# Mutating a nanobody against a pyridoxamine 5'-phosphate oxidase domain protein

The target is a pyridoxamine 5'-phosphate oxidase N-terminal domain-containing protein from Bacteria candidate phyla.

Target sequence: MDQKVLEFLRKERVCSLTTLLKDGTPHSAAMHFSHLGSPLAFYFSADKAGSKCEDLLDGIPKKAAVVVGFSEEEWITLQMEGKIQVVSDPQAVAEIKKIHYVKNPSSKEFESDPGTIFLEFTPTWWRYTDFNINPPTIVSSKNG

Starting nanobody, numbered sequentially rather than by an antibody scheme: EVQLVESGGGLVQAGGSLRLSCVASGIDIEYRLMAWYRQPPGNERDWVATIYDELTDYADSVKGRFTVSRDNAKNTLYLQMNSLEPEDTATYYCWDLGENIWGQGTLVTVSS

In silico complex, binder last:
Amino acid sequence: MDQKVLEFLRKERVCSLTTLLKDGTPHSAAMHFSHLGSPLAFYFSADKAGSKCEDLLDGIPKKAAVVVGFSEEEWITLQMEGKIQVVSDPQAVAEIKKIHYVKNPSSKEFESDPGTIFLEFTPTWWRYTDFNINPPTIVSSKNG
Amino acid sequence: EVQLVESGGGLVQAGGSLRLSCVASGIDIEYRLMAWYRQPPGNERDWVATIYDELTDYADSVKGRFTVSRDNAKNTLYLQMNSLEPEDTATYYCWDLGENIWGQGTLVTVSS
């Protein structure tokens, strides 16, 4: 993944996450996120009873989309399509907590809540656009 | 094929030092979350240390004695172990979160 995209992700803490409800309705929410750069993956702390998790509790990866950067002040955006699932491996959860709570300290107050789960979003496609440059800088995931 | 291969284990006296290596192939370790775990004889695997980007974190039992690092050019993860104690005796494994893959392990024996 391009260094400028990774630098952008390190600075940003909030995204829009879109998941599908059981009836197929798109559901969007503002979420604090953390990430891995290689492979590219995104993590969210969520309440398993929340709407965004409605169709995720069977552990099967489901379609989702994520946008980072939607402020008119920065003119940089990252659009992503991919799959989201509950992280079930306790060792993986323990490691994800380390990076997630450093980046998002406010999320830690819910750590011991029995409803707290972690979600992993894996992009299958992404596009980074920086409109501060003319023509705009565009970097995308490879097809194939 | 993704592989992690640990080395550097052996017999060492208490108070001694060892450096473990984990050579990765099939992946580039830069920007990955990687960790060291250890399995004492007859026990479950215990977390030892994690490295991700500039962040390192350690189990309380090894803080100040162990240091995790990596050399991206050699595609190798390291665990520097100082002031070793008999309780550090274990098979040490490296692990990659992204692939969810373990190495074969390297045995460290600390004699009193």

All structures and binding effects here are computed, not measured, and may be mistaken.

1. Does T50K, in the binder's CDR2, disrupt its modelled association with the target? Prediction: Yes, association is disrupted. Neither the starting design nor this variant settles into a reliable pose, so contacts cannot explain why the long, charged lysine does worse. T50 stays.

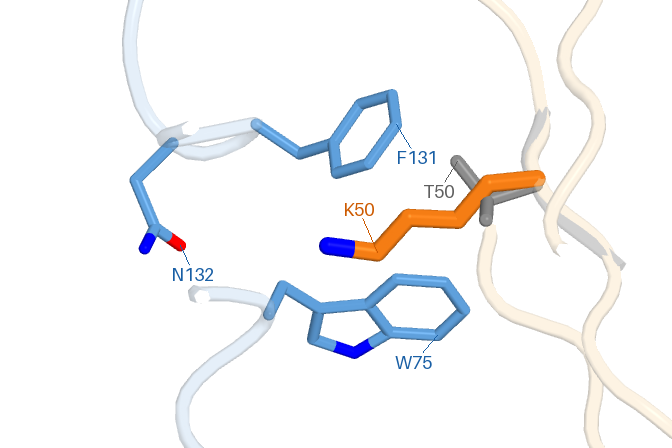
T50K near target W75, F131 and N132, with the old binder laid onto the new pose; the old side chain is gray, the new one orange and target residues blue. Throughout, dashed lines are the polar contacts of just the one model drawn; only those that persist from model to model count as bonds in the text.

2. Might the W95M variant, altered in CDR3, be expected to bind more poorly? Prediction: Yes, poorer binding is expected. A flexible methionine replaces a broad aromatic ring, but the binder's placement remains too uncertain to say what is lost. W95 is retained.

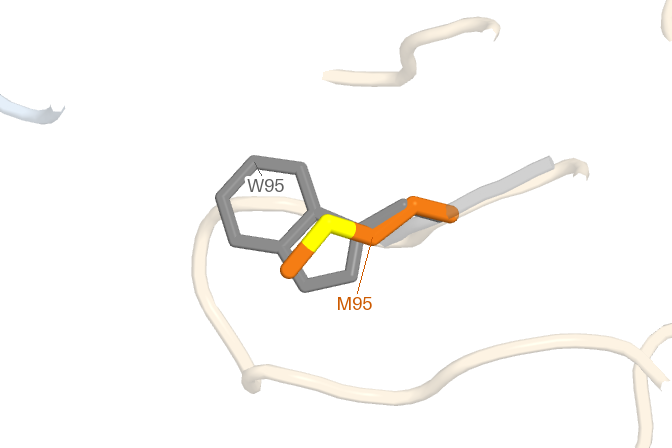
W95M, with the old binder laid onto the new pose and no target residue close enough to draw.

3. Is L55F, in CDR2, likely to be harmful to binding? Prediction: No, likely beneficial. The binder now adopts a well-defined pose, with F55 against K98, I99 and V102 on a target helix. The ring plausibly suits this patch of aliphatic side chains, which includes the lysine's hydrocarbon stem. L55F is carried forward as the best design so far.

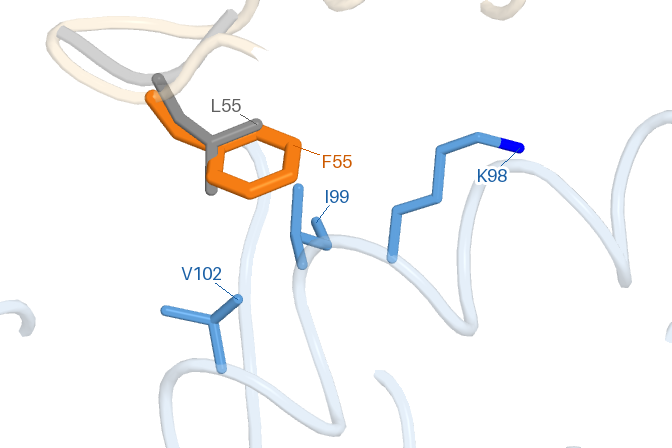
L55F beside target K98, I99 and V102.

4. Does F55K represent an improvement in predicted binding? Prediction: No, a large regression. Phenylalanine rests on target K98, I99 and V102, whereas lysine leaves no dependable pose. A positive charge is probably unwelcome on a nonpolar patch next to another lysine.

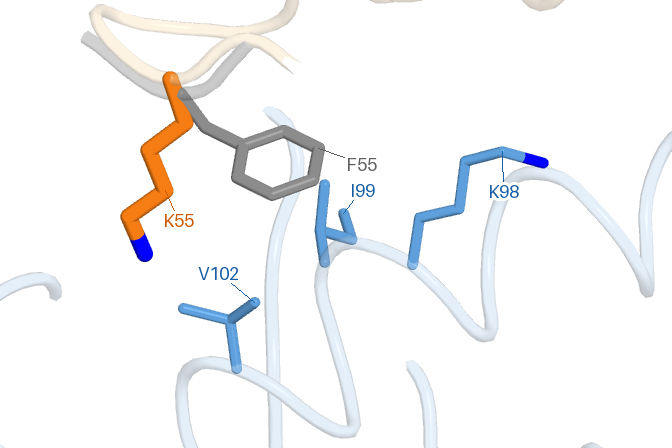
F55K laid onto the earlier pose, with target K98, I99 and V102.

5. Would T50S make a stronger or a weaker candidate for binding? Prediction: Much weaker, it seems. Binder T50 hydrogen-bonds to target E95 and leans against K98; with serine, the pose becomes uncertain. Serine keeps the hydroxyl, so the missing methyl group may matter for packing or for orienting that bond.

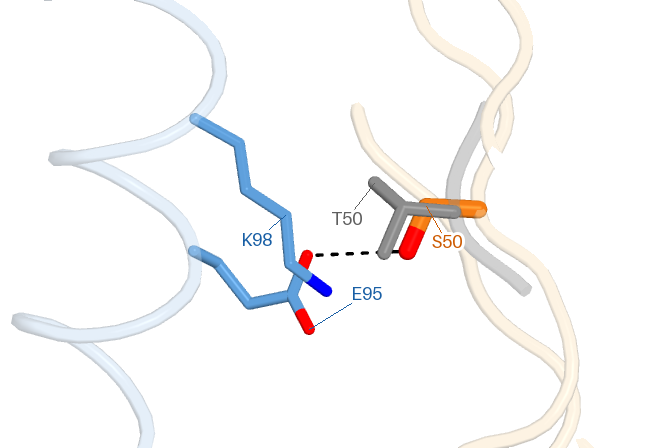
T50S with target E95 and K98.

6. Is the F55I variant expected to hold onto the target as well as the best design so far? Prediction: Yes, about as well. Isoleucine keeps contact with target I99 and V102 but gives up K98. A ring thus seems optional, though leucine's poorer showing suggests that shape matters alongside hydrophobicity. With no clear gain, F55 stays.

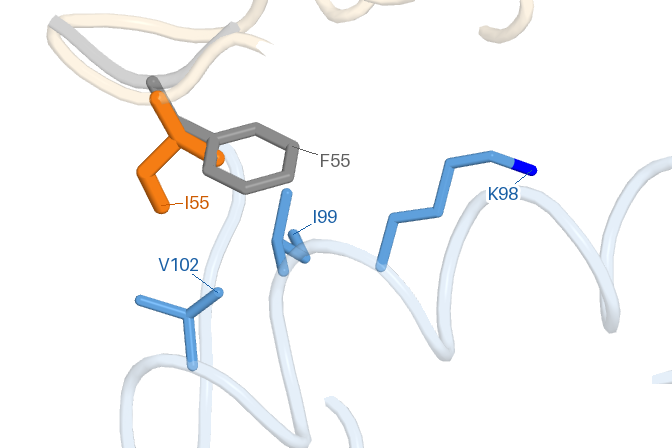
F55I next to target K98, I99 and V102.

7. Does W95H disrupt the modelled association? Prediction: Yes, it is disrupted. The binder's tryptophan lies against Q91 and E95 on the target helix. Histidine finds no consistent contact, and the binder takes a different pose. Since methionine also does worse here, tryptophan's broad surface may be what counts.

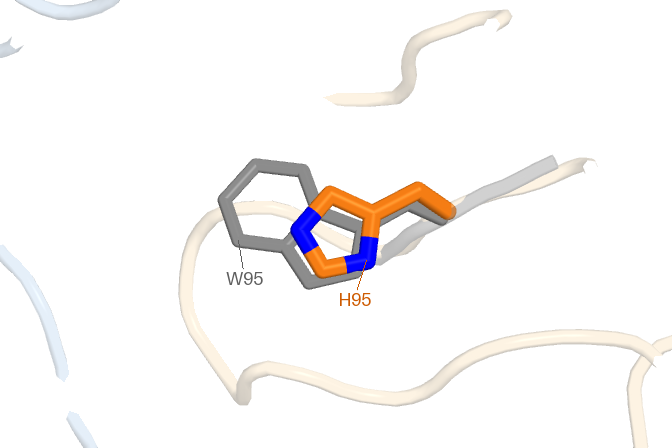
W95H, with the old binder laid onto the new pose and no target residue near enough to show.

8. Might the CDR2 variant Y52R be expected to bind more poorly? Prediction: Yes, far poorer binding is expected. Binder Y52 hydrogen-bonds to the backbone of target H35 and G37 and nestles against L36 and I99. With arginine, no convincing pose emerges, perhaps because a flexible, charged side chain fits badly against those hydrophobic residues.

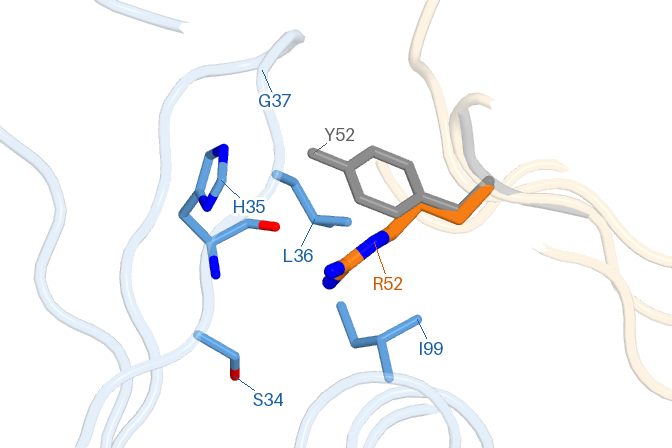
Y52R laid onto the earlier pose, near target H35, L36, G37 and I99.

9. Is D53A, also in CDR2, likely to harm binding? Prediction: Yes, likely harmful. The aspartate forms a salt bridge with R10 on a target helix. Alanine cannot supply that charge, and the pose becomes unreliable, suggesting that the bridge helps position the loop.

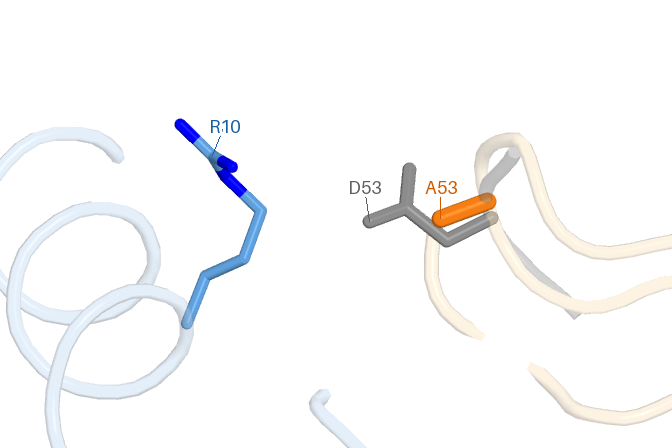
D53A with target R10.

10. Does Y31S, in CDR1, improve predicted binding? Prediction: No, it is a regression. Binder Y31 hydrogen-bonds to target Q3, covers L6 and G37, and makes a backbone-to-backbone hydrogen bond with S38. The serine variant cannot be placed with confidence; its side chain is probably too small to replace the ring's packing.

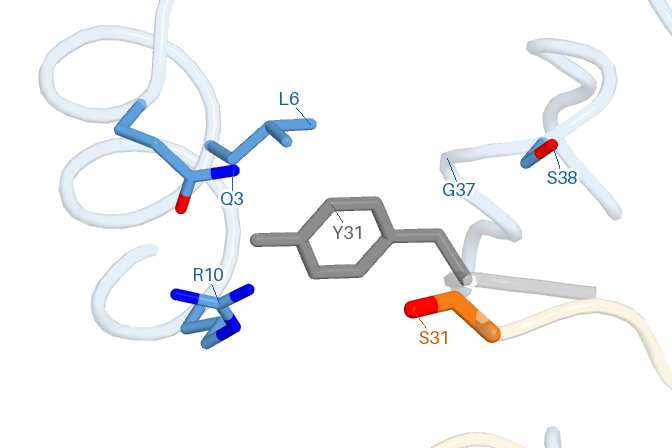
Y31S among target Q3, L6, R10, G37 and S38.

11. Would the CDR3 variant N100K be a stronger or a weaker candidate for binding? Prediction: Much stronger, it seems. Asparagine only grazes target D89, while the longer, positive lysine forms a salt bridge with E120 on a target strand.
Elsewhere, binder Y37, W95 and L97 gain packing against target E95, A92 and L36, respectively. Binder R32 loses its hydrogen bond to target S38, and binder L33 its contact with target L36. The benefit may reflect both the charge pair and this repacking. The best design so far becomes L55F/N100K.

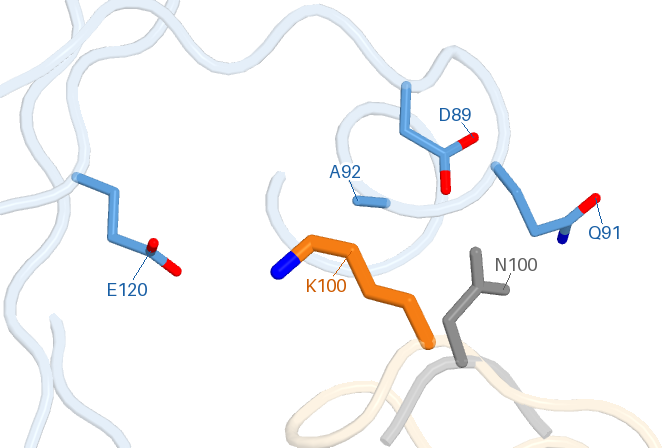
N100K with target D89, Q91, A92 and E120.

12. Is the Y52H variant expected to hold on as well as before? Prediction: Yes, about as well. Histidine loses the hydrogen bonds to the backbone of target H35 and G37 yet still sits against L36 and I99. Taken with Y52R, this suggests that ring packing matters more than those bonds. Y52 is kept.

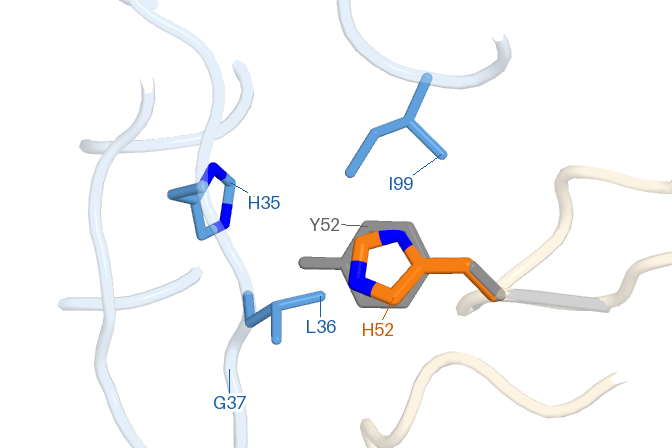
Y52H beside target H35, L36, G37 and I99.

13. Does Y31E disrupt the computed association? Prediction: Yes, association suffers. Glutamate keeps the contacts with target L6 and G37 and the backbone bond to S38. It loses the Q3 hydrogen bond but adds packing against S38 and a salt bridge to R10. A new charge pair apparently does not make up for the aromatic ring.

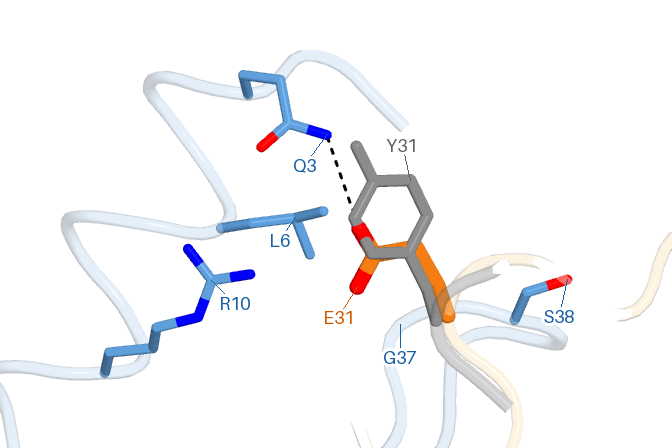
Y31E among target Q3, L6, R10, G37 and S38.

14. Might the CDR1 variant R32T be expected to bind more poorly? Prediction: No; it should bind better. Arginine rests against target S38, whereas threonine merely brushes L36 and S38. However, binder D28 gains a backbone hydrogen bond to target S38, and binder Y31 gains packing there. Binder Y52 loses its bond to target G37, and binder F55 its contact with target I99. The shorter side chain may let CDR1 settle against the target loop. R32T joins the best design so far.

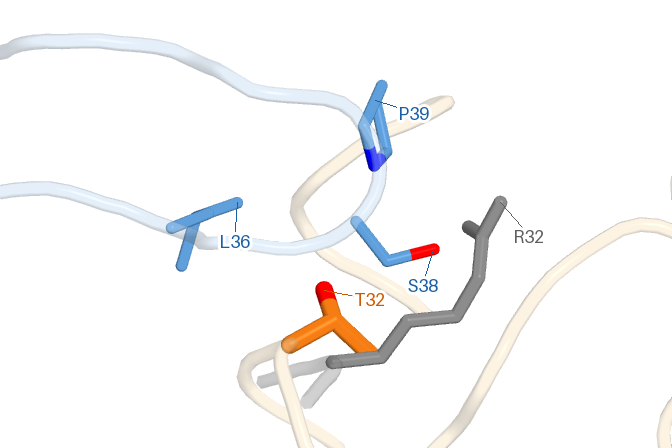
R32T near target L36, S38 and P39.

15. Is G98I, in CDR3, likely to be harmful to binding? Prediction: Yes, likely very harmful. Glycine scarcely reaches target L36 and P39, while isoleucine presses against both. Meanwhile, binder D28 and Y31 lose their backbone hydrogen bonds with target S38. The added bulk may wedge the target loop away from CDR1.

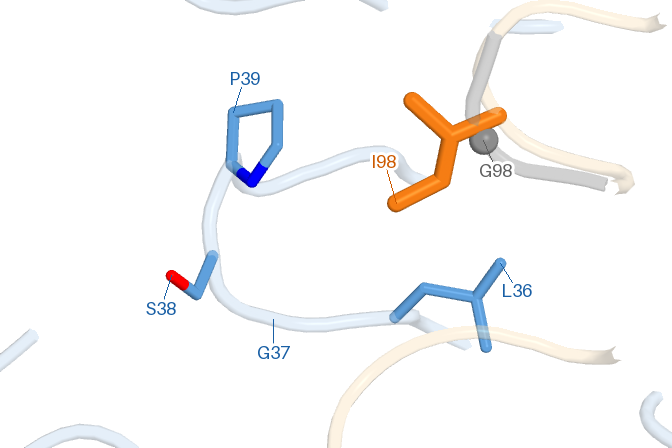
G98I alongside target L36, G37, S38 and P39.

16. Does L33K, in CDR1, represent an improvement in predicted binding? Prediction: No, a large regression. Leucine sits against target E95 and I99, and with lysine the binder has no clear placement. Despite the nearby glutamate, this spot appears to favor nonpolar packing over a potentially buried charge.

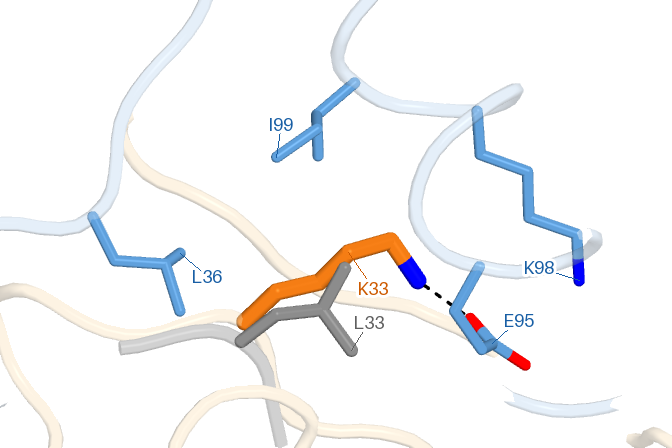
L33K with target L36, E95, K98 and I99.

17. Would Y31F make a stronger or a weaker candidate for binding? Prediction: Neither; it seems about equivalent. Phenylalanine loses the hydrogen bond to target Q3 but preserves packing with L6, G37 and S38 and backbone bonds with the latter two. Binder D28 also loses its bond to target S38, and binder K100 its contact with target A92. Given the serine and glutamate results, the ring seems more important than its hydroxyl. Y31 stays.

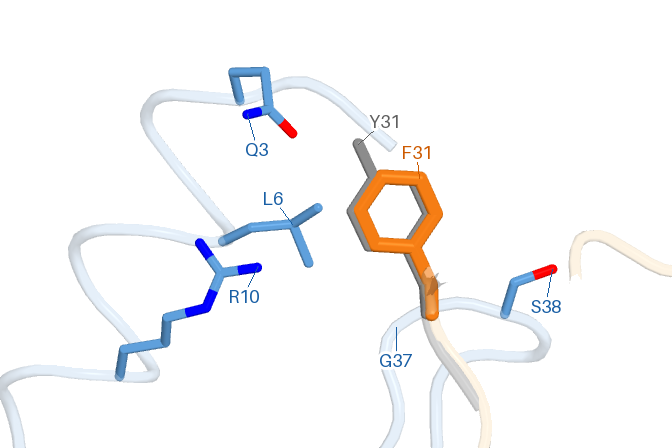
Y31F among target Q3, L6, R10, G37 and S38.

The best design overall is R32T/L55F/N100K, which has a confidently modelled interface and is predicted to bind far better than the starting nanobody.

Final sequence: EVQLVESGGGLVQAGGSLRLSCVASGIDIEYTLMAWYRQPPGNERDWVATIYDEFTDYADSVKGRFTVSRDNAKNTLYLQMNSLEPEDTATYYCWDLGEKIWGQGTLVTVSS

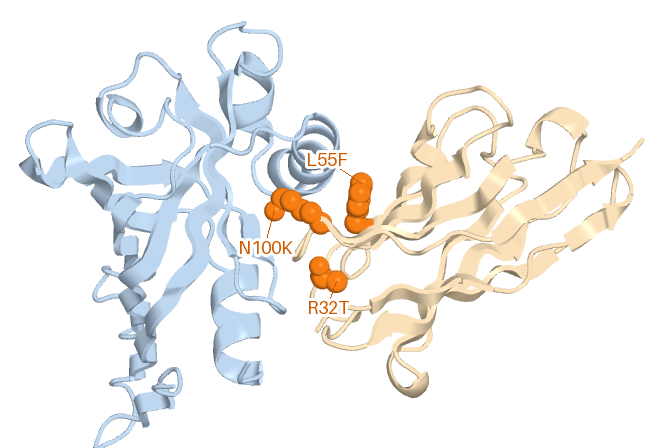
The whole final complex, with the target pale blue, the binder pale orange and the side chains of R32T/L55F/N100K as orange spheres.

The predictions favor a binder that covers the target's helical face from Q91 to V102 together with its H35–P39 strand and loop. Against the helix, they favor leucine at binder position 33, threonine at 50, phenylalanine or isoleucine at 55, and tryptophan at 95. Binder L97 and framework residues Y37, W47 and W102 also touch this face, though no variant tests them.

Along the strand and loop, the predictions favor aromatic rings: tyrosine or phenylalanine at binder position 31, and tyrosine or histidine at 52. Threonine at 32 and glycine at 98 seem to leave room for CDR1's backbone bonds around target S38. Two salt bridges complete the interface, from binder D53 to target R10 and from binder K100 to target E120.

The predictions argue against lysine at binder positions 33, 50 or 55, arginine at 52, bulk at 98, loss of the ring at 31, and smaller replacements for T50, D53 or W95.